The target is bacterial single-stranded DNA-binding protein.

Target sequence: MSINKAILVGNVGRDPDVRYLDKNVAVANFSLATTERGFTMQNGTQVPDRTEWHNIVAWRGLAELAEKYIKKGSQLYVEGKIQTRSWEKDGIKRYTTEIVADKIELLGRRSDRTESDVDTKVSESEKSVPPLLEDEDDLPF

Starting binder: GMSLIELLKKLSKYFPEDDEEFYSIVYRVLFEEEEQKSPEFRREIAYSLMEAVSNLEEGKDELFKILIEFLKEQ

The predicted pose of the binder on its target:
């Protein structure tokens, strides 16, 4: 007898990719980030924050929930089973470890900067990205 | 010929919803859209399906027949 259980609270890294075999069998794939907070040891050593990325797979009703309600930045509670699948391509065997969800609860979303589509009439003048203009002396403008 | 999606839909009736081996194959086919028409990929999937079918308690003979006919078309 053994236990295979993952319990995660984290934030979605990208909008779910949802596919259908038929009307009754859907599957969703998305990433979920969990972060362990850092701390400072008594001897002054700093332990940094550590983020782990998890591949979440949801089937059927949970896939449909993901399609409708989960977006990049959504905060979720996830329970599931850890599974590693493999496949071979060009003679190279590859492995992927996934969390197959059996429960998902939506906890909300991080603040989401939606570029408003009411800006459809905004000409192509997007927010200038050149704040990334590195403060470099050799920029040619 | 029969598409991989049609093949999977036909076989899915025989597998329980929690069959990990079968549904890992479904997942792979659904997310490798570019490969679905490749004869090499279609044969690989068919062989993987034969292995999953071999573990069924019922329906093996019917499903092997379907898979053999699918393979003959590749």
């Amino acid at each position: 007898m053994s236990i295979n259980k993952a319990i995660l609270v984290g934030n979605v890294g990208r909008d779910p990719d949802v596919r259908y075999l038929d009307k009754n069998v859907a599957v969703a794939n998305f990433s979920l980030a969990t972060t362990e907070r850092g701390f400072t040891m008594q001897n002054g050593t700093q332990v940094p924050d550590r983020t782990e990325w998890h591949n979440i797979v949801a089937w059927r009703g949970l896939a449909e929930l993901a399609e409708k309600y989960i977006k990049k930045g959504s905060q979720l509670y996830v329970e599931g089973k850890i599974q590693t699948r493999s496949w071979e391509k060009d003679g190279i065997k590859r492995y992927t470890t996934e969390i197959v969800a059996d429960k998902i609860e939506l906890l909300g979303r991080r603040s989401d900067r939606t570029e408003s589509d009411v800006d459809t009439k905004v000409s192509e003048s997007e927010k200038s990205v050149p704040p990334l203009l590195e403060d470099e002396d050799d920029l040619p403008f | 010929g029969m598409s991989l999606i049609e093949l999977l839909k036909k076989l899915s009736k025989y597998f329980p919803e929690d069959d990990e081996e079968f549904y890992s194959i479904v997942y792979r086919v659904l997310f490798e859209e570019e490969e679905q028409k490749s004869p090499e990929f279609r044969r690989e999937i068919a062989y993987s399906l034969m292995e999953a079918v071999s573990n069924l308690e019922e329906g093996k003979d019917e499903l092997f027949k379907i898979l053999i006919e699918f393979l003959k078309e590749q």

All structures and outcomes here are computational predictions, and none has been tested by experiment.

## Trial 1

Changing the binder's glutamate 17 to glutamine and leucine 30 to tryptophan puts it far behind the starting design in the prediction. Glu17 forms a salt bridge with target Arg60, and Leu30 rests against target Arg19, Tyr20 and Leu21. The variant cannot be placed reliably on the target, so lost charge and added bulk are only possible explanations.

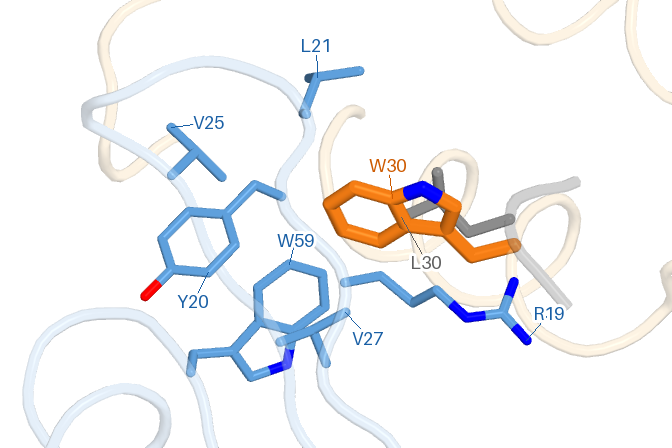
Leucine 30 to tryptophan near target Arg19, Tyr20 and Leu21, with the old side chain gray, the new one orange and target residues blue. Here and below, any dashes link polar atoms that lie close in one sampled model; the text counts only contacts that most of the models share.

## Trial 2

Lysine 9 to arginine with leucine 63 to glutamate comes out far behind. In the starting design, Lys9 touches target Leu21 and Asp22, while Leu63 has no stable target contact. The variant's placement is uncertain, and the contacts do not explain the loss.

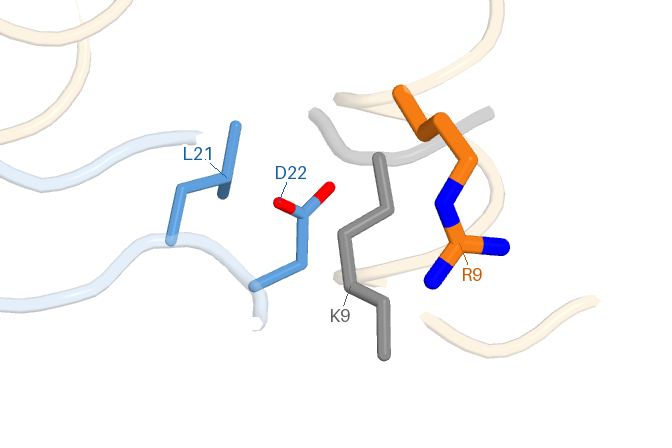
Lysine 9 to arginine, overlaid on the earlier pose beside target Leu21 and Asp22.

## Trial 3

With lysine 9 to histidine and leucine 30 to phenylalanine, the design falls behind, leaving the start as the running best. Both original side chains touch target Leu21. Rigid rings may fit there less well, but no dependable arrangement emerges to confirm this.

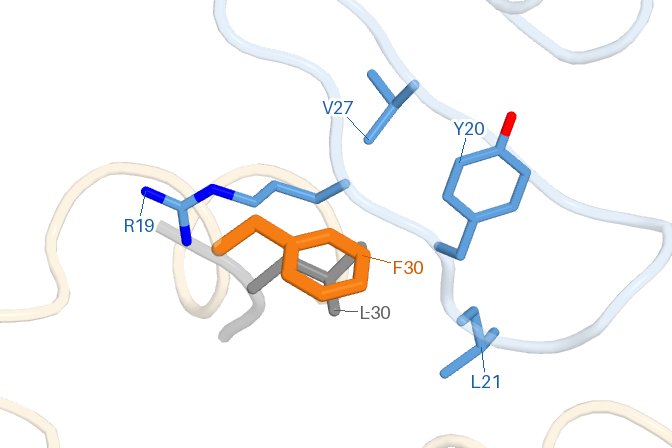
Leucine 30 to phenylalanine near target Arg19, Tyr20, Leu21 and Val27.

## Trial 4

Arginine 28 to aspartate and aspartate 61 to glutamate come out ahead in the prediction, and both are kept. Arg28 only grazes target Trp87 and Glu88, whereas Asp28 forms a salt bridge with target Arg85. Binder position 61 has no steady target contact either way, so the new charge pair is the likelier cause, though it is not tested alone.

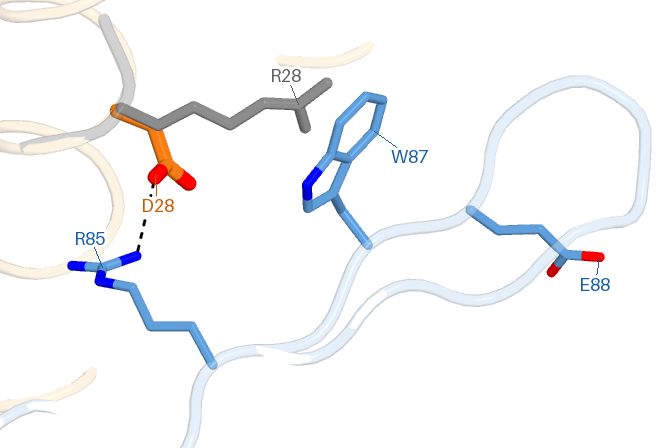
Arginine 28 to aspartate near target Arg85, Trp87 and Glu88.

## Trial 5

Lysine 9 to arginine with serine 12 to valine moves ahead and becomes the running best. Arg9 keeps lysine's contact with target Leu21 and adds a hydrogen bond to its backbone. Val12 packs against the same leucine, which serine hardly reaches, and a nonpolar neighbor plausibly suits it. Arg9, also present in trial 2, is evidently acceptable in this setting.

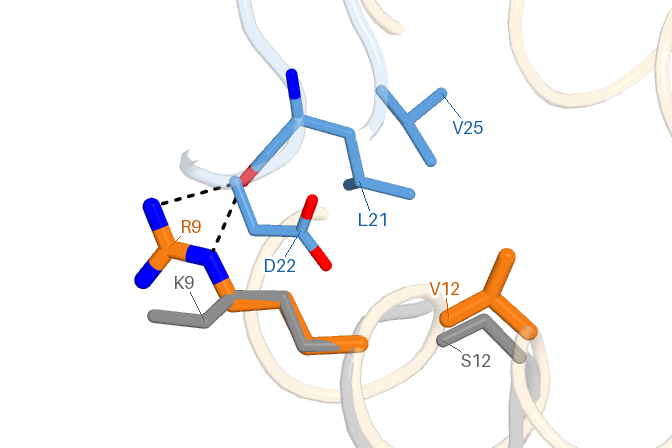
Lysine 9 to arginine and serine 12 to valine near target Leu21, Asp22 and Val25.

## Trial 6

Reverting valine 12 to serine and aspartate 28 to arginine leaves the design behind the running best. Ser12 merely brushes target Leu21 and Asp22, and Arg28 lies against target Trp87 with no bridge to Arg85. Either lost interaction could account for the decline.

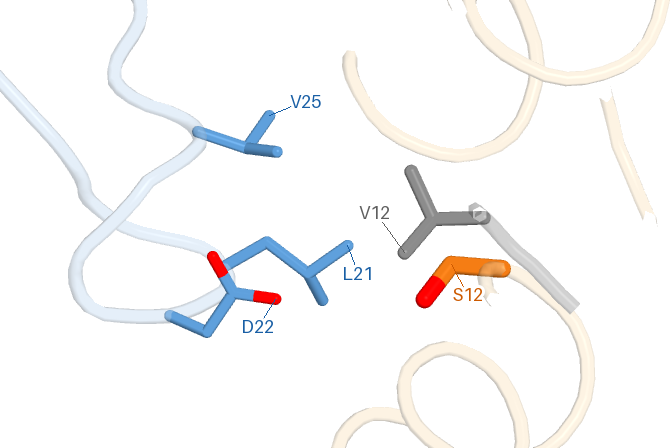
Valine 12 to serine near target Leu21, Asp22 and Val25.

## Trial 7

Glutamate 20 to aspartate with aspartate 28 to glutamate comes out about level and is not kept. Asp20 holds the salt bridge to target Lys81 but trades a hydrogen bond with target Gln83 for simple contact. Glu28 touches target Trp87 instead of pairing with Arg85, so that bridge may be dispensable, or the edits may offset each other.

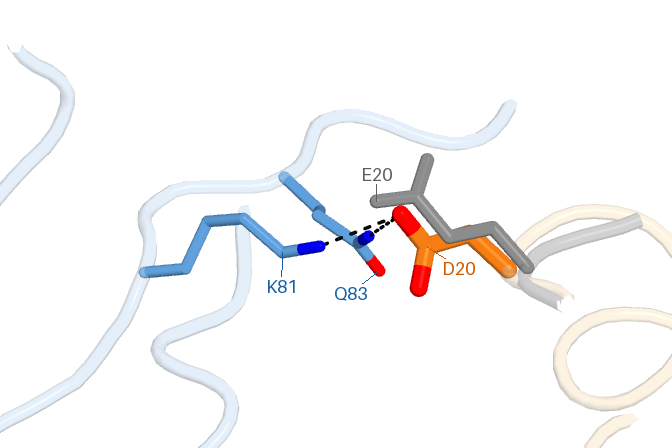
Glutamate 20 to aspartate near target Lys81 and Gln83.

## Trial 8

The prediction puts valine 12 to alanine with valine 26 to phenylalanine far behind. In the running best, Val12 meets target Leu21 and Val26 meets target Trp59. Alanine may be too short or phenylalanine too bulky, but the variant gives no trustworthy complex to inspect.

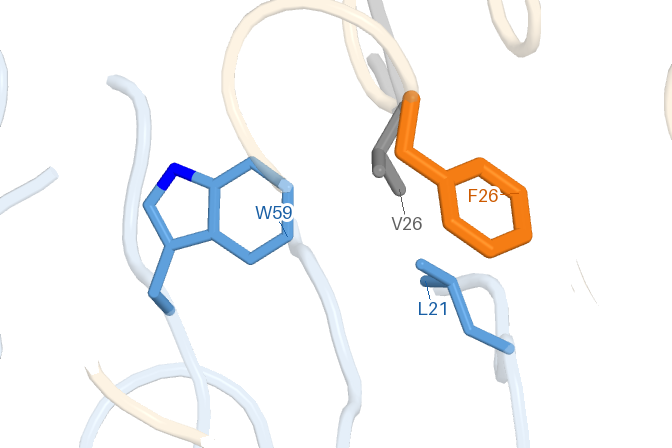
Valine 26 to phenylalanine near target Leu21 and Trp59.

## Trial 9

Arginine 9 to lysine and tyrosine 23 to arginine make little difference, and the running best stands. Hydrogen bonds to the target's Leu21 backbone and Arg60 disappear, yet Lys9 still touches target Leu21 and Arg23 still lies against target Trp59. Packing may matter more here than those bonds.

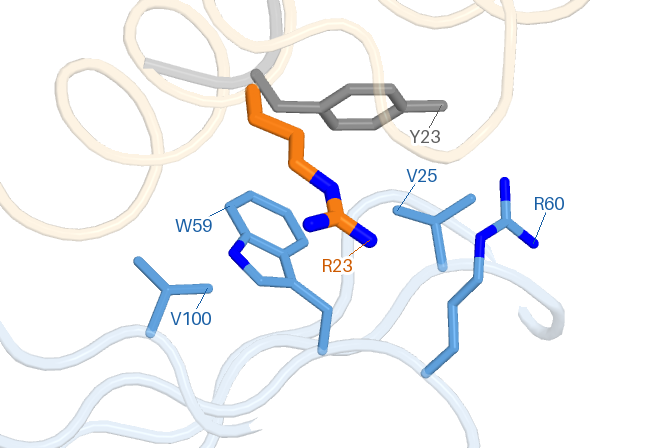
Tyrosine 23 to arginine near target Trp59 and Arg60.

## Trial 10

Changing glutamate 17 to aspartate and phenylalanine 31 to aspartate drops the design far behind. Phe31 covers target Asp17, Arg19, Val27 and Asn29, and Glu17 pairs with target Arg60. The variant has no reliable placement, but replacing the ring with an acid could cost packing and repel target Asp17, while the shorter binder residue 17 might miss its partner.

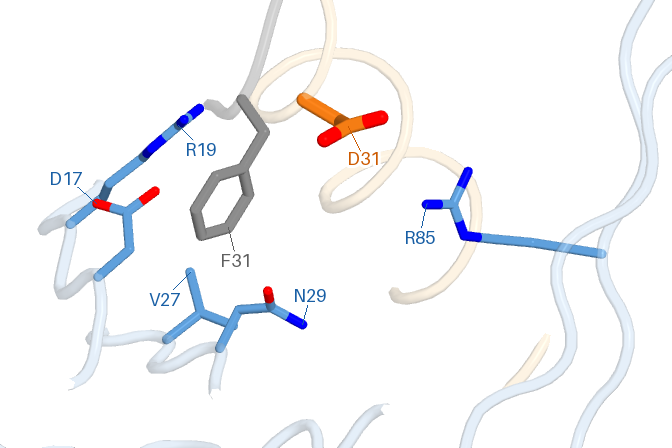
Phenylalanine 31 to aspartate near target Asp17, Arg19, Val27 and Asn29.

## Trial 11

Arginine 9 to lysine with tyrosine 23 to aspartate finishes roughly even and is set aside. Lys9 again lacks the backbone hydrogen bond. Asp23 keeps contact with target Trp59 and replaces tyrosine's hydrogen bond to target Arg60 with a salt bridge. Position 23 thus appears to tolerate either charge.

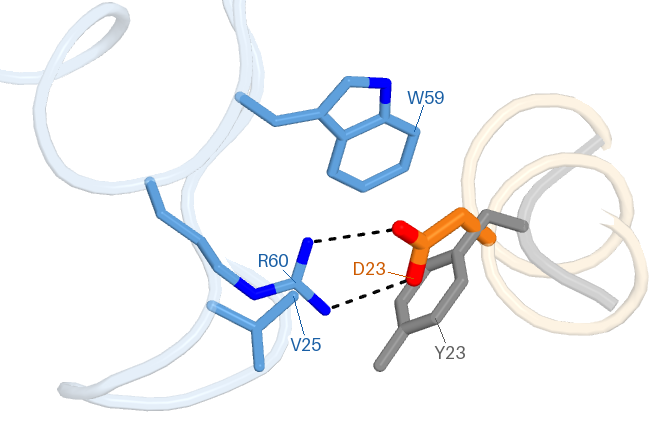
Tyrosine 23 to aspartate near target Val25, Trp59 and Arg60.

## Trial 12

Leucine 30 to aspartate and phenylalanine 31 to aspartate come out far behind in the prediction. The original pair covers a target patch including Arg19, Tyr20, Leu21 and Val27, and no convincing complex forms without them. Burying two short, charged side chains there is probably costly, even near an arginine.

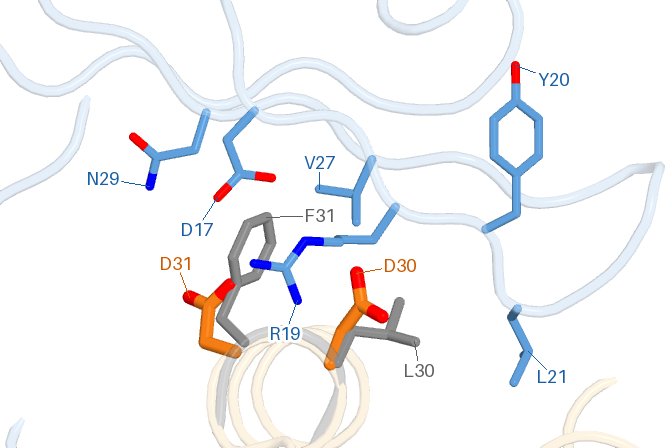
Leucine 30 and phenylalanine 31 to aspartate, overlaid on the earlier pose near target Arg19, Tyr20, Leu21 and Val27.

## Trial 13

Serine 24 to asparagine with glutamate 32 to asparagine comes out ahead, and both edits carry forward. Ser24 scarcely reaches target Arg85, whereas the longer Asn24 rests against it and hydrogen bonds to target Gln83. This may outweigh binder Tyr27 losing its own contact with that arginine. Position 32 has no steady target contact, though removing its charge could contribute.

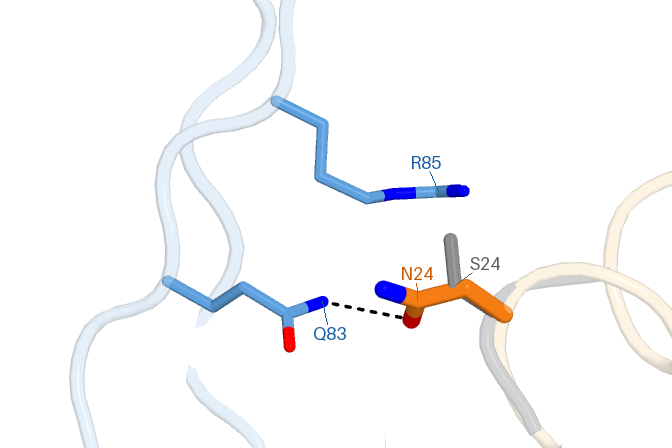
Serine 24 to asparagine near target Gln83 and Arg85.

## Trial 14

With glutamate 20 to aspartate and glutamate 57 to proline, the design pulls ahead and becomes the running best. Either acid at position 20 pairs with target Lys81, and binder position 57 lies in a loop without stable target contact. The contacts leave this gain unexplained.

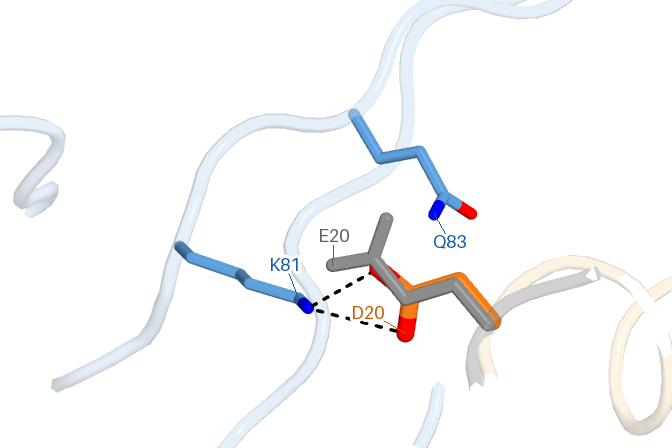
Glutamate 20 to aspartate beside target Lys81 and Gln83.

## Trial 15

Leucine 63 to proline and isoleucine 68 to arginine come out ahead in the prediction and are kept. Both positions sit in the binder's fourth helix, with no lasting target contact before or after, so the interface offers no explanation. Proline usually disrupts helices, which makes this a result to generalize cautiously.

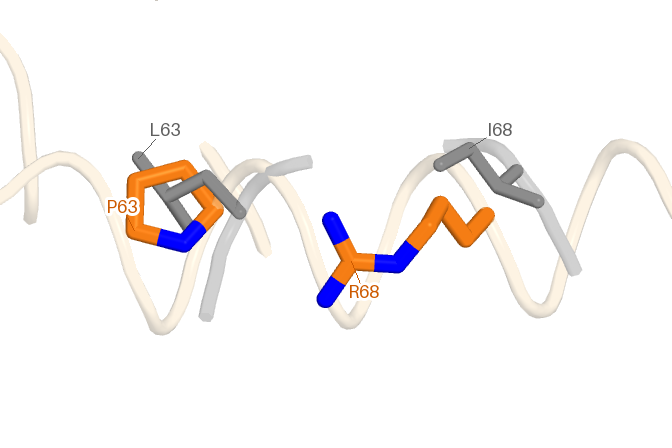
Leucine 63 to proline and isoleucine 68 to arginine, with no target residue close enough to draw.

## Trial 16

Arginine 9 to phenylalanine with aspartate 28 to tyrosine lands far behind. Phe9 touches target Asp22 instead of holding Leu21, and Tyr28 exchanges the bridge to target Arg85 for contact with Trp87. Binder Val26 also loses target Leu21. New hydrogen bonds from binder Asn24 and Tyr27 to target Arg85 and Glu98, respectively, apparently fail to compensate.

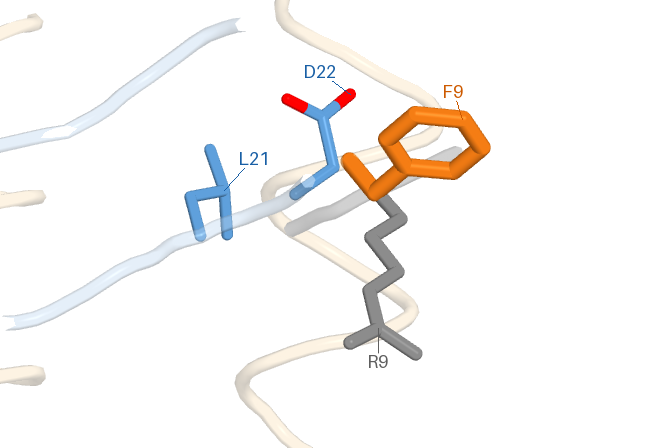
Arginine 9 to phenylalanine near target Leu21 and Asp22.

## Trial 17

After tyrosine 27 to lysine and leucine 30 to glycine, the design is far behind. Tyr27 nestles against target Val27, Val57 and Trp59 and hydrogen bonds to target Asn29. The variant's position is unresolved, but losing both the ring and Leu30's side chain probably removes much nonpolar contact, and glycine may loosen the helix.

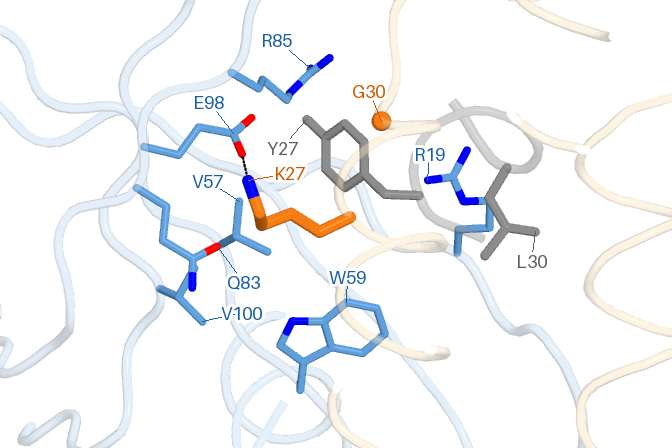
Tyrosine 27 to lysine and leucine 30 to glycine near target Arg19, Val57 and Trp59.

## Trial 18

Valine 12 to lysine with aspartate 28 to tyrosine comes out far behind. The binder shifts: Lys12 pairs with target Asp22, and binder residues 8, 9 and 12 leave target Leu21 for Phe141. Tyr28 hydrogen bonds to the backbone of target Ser86 instead of bridging to Arg85. The new contacts seem poor substitutes for the old.

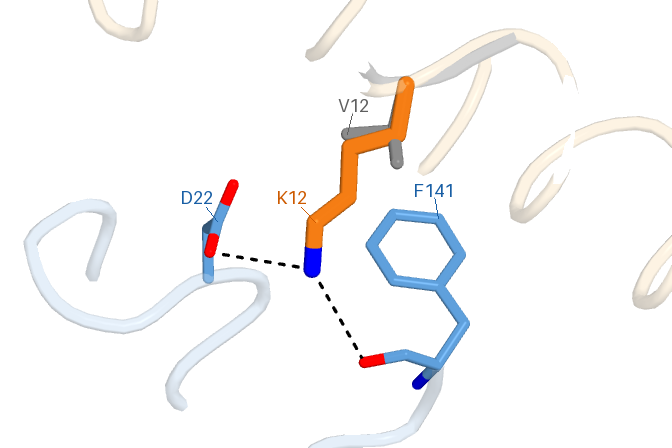
Valine 12 to lysine near target Asp22 and Phe141, with the old binder overlaid on the new pose.

## What the predictions favor

The overall best is the design from trial 15, which carries the edits of trials 4, 5, 13, 14 and 15. It comes out far ahead of the start, with a confidently predicted interface.

Final binder: GMSLIELLRKLVKYFPEDDDEFYNIVYDVLFNEEEQKSPEFRREIAYSLMEAVSNLPEGKEEPFKILREFLKEQ

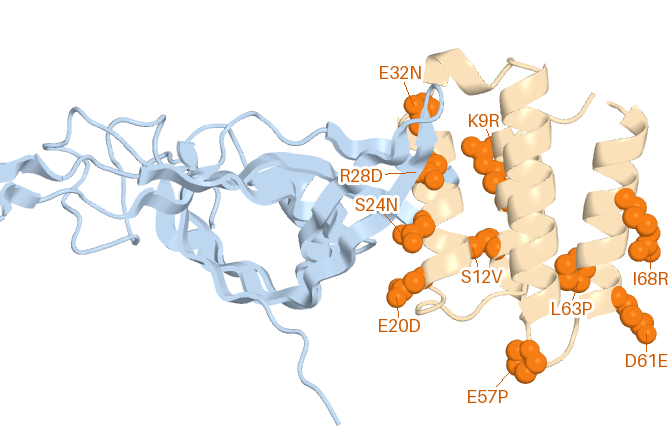
The final complex, with the target pale blue, the binder pale orange and side chains that differ from the start as orange spheres.

The predictions favor a nonpolar face on the binder's second helix, with Val26, Tyr27, Leu30 and Phe31 covering the target strands around Arg19, Leu21, Val27 and Trp59. From the first helix, Leu8, Arg9 and Val12 gather around target Leu21, with Arg9 also bonding to its backbone.

Around this core, they favor acids facing the target's positive charges: binder Glu17, Asp20, Asp28 and Glu33 pair with target Arg60, Lys81, Arg85 and Arg19, respectively. Binder Asn24 adds contact with target Arg85, though its hydrogen bond to Gln83 is absent from the final model. Binder position 23 accepts varied side chains that keep touching target Trp59.

Because the edits come in pairs, individual effects remain inferences. Still, the predictions argue against larger rings at binder positions 26 and 30, charges at 27, 30 and 31, tyrosine at 28, and edits that draw the first helix away from target Leu21.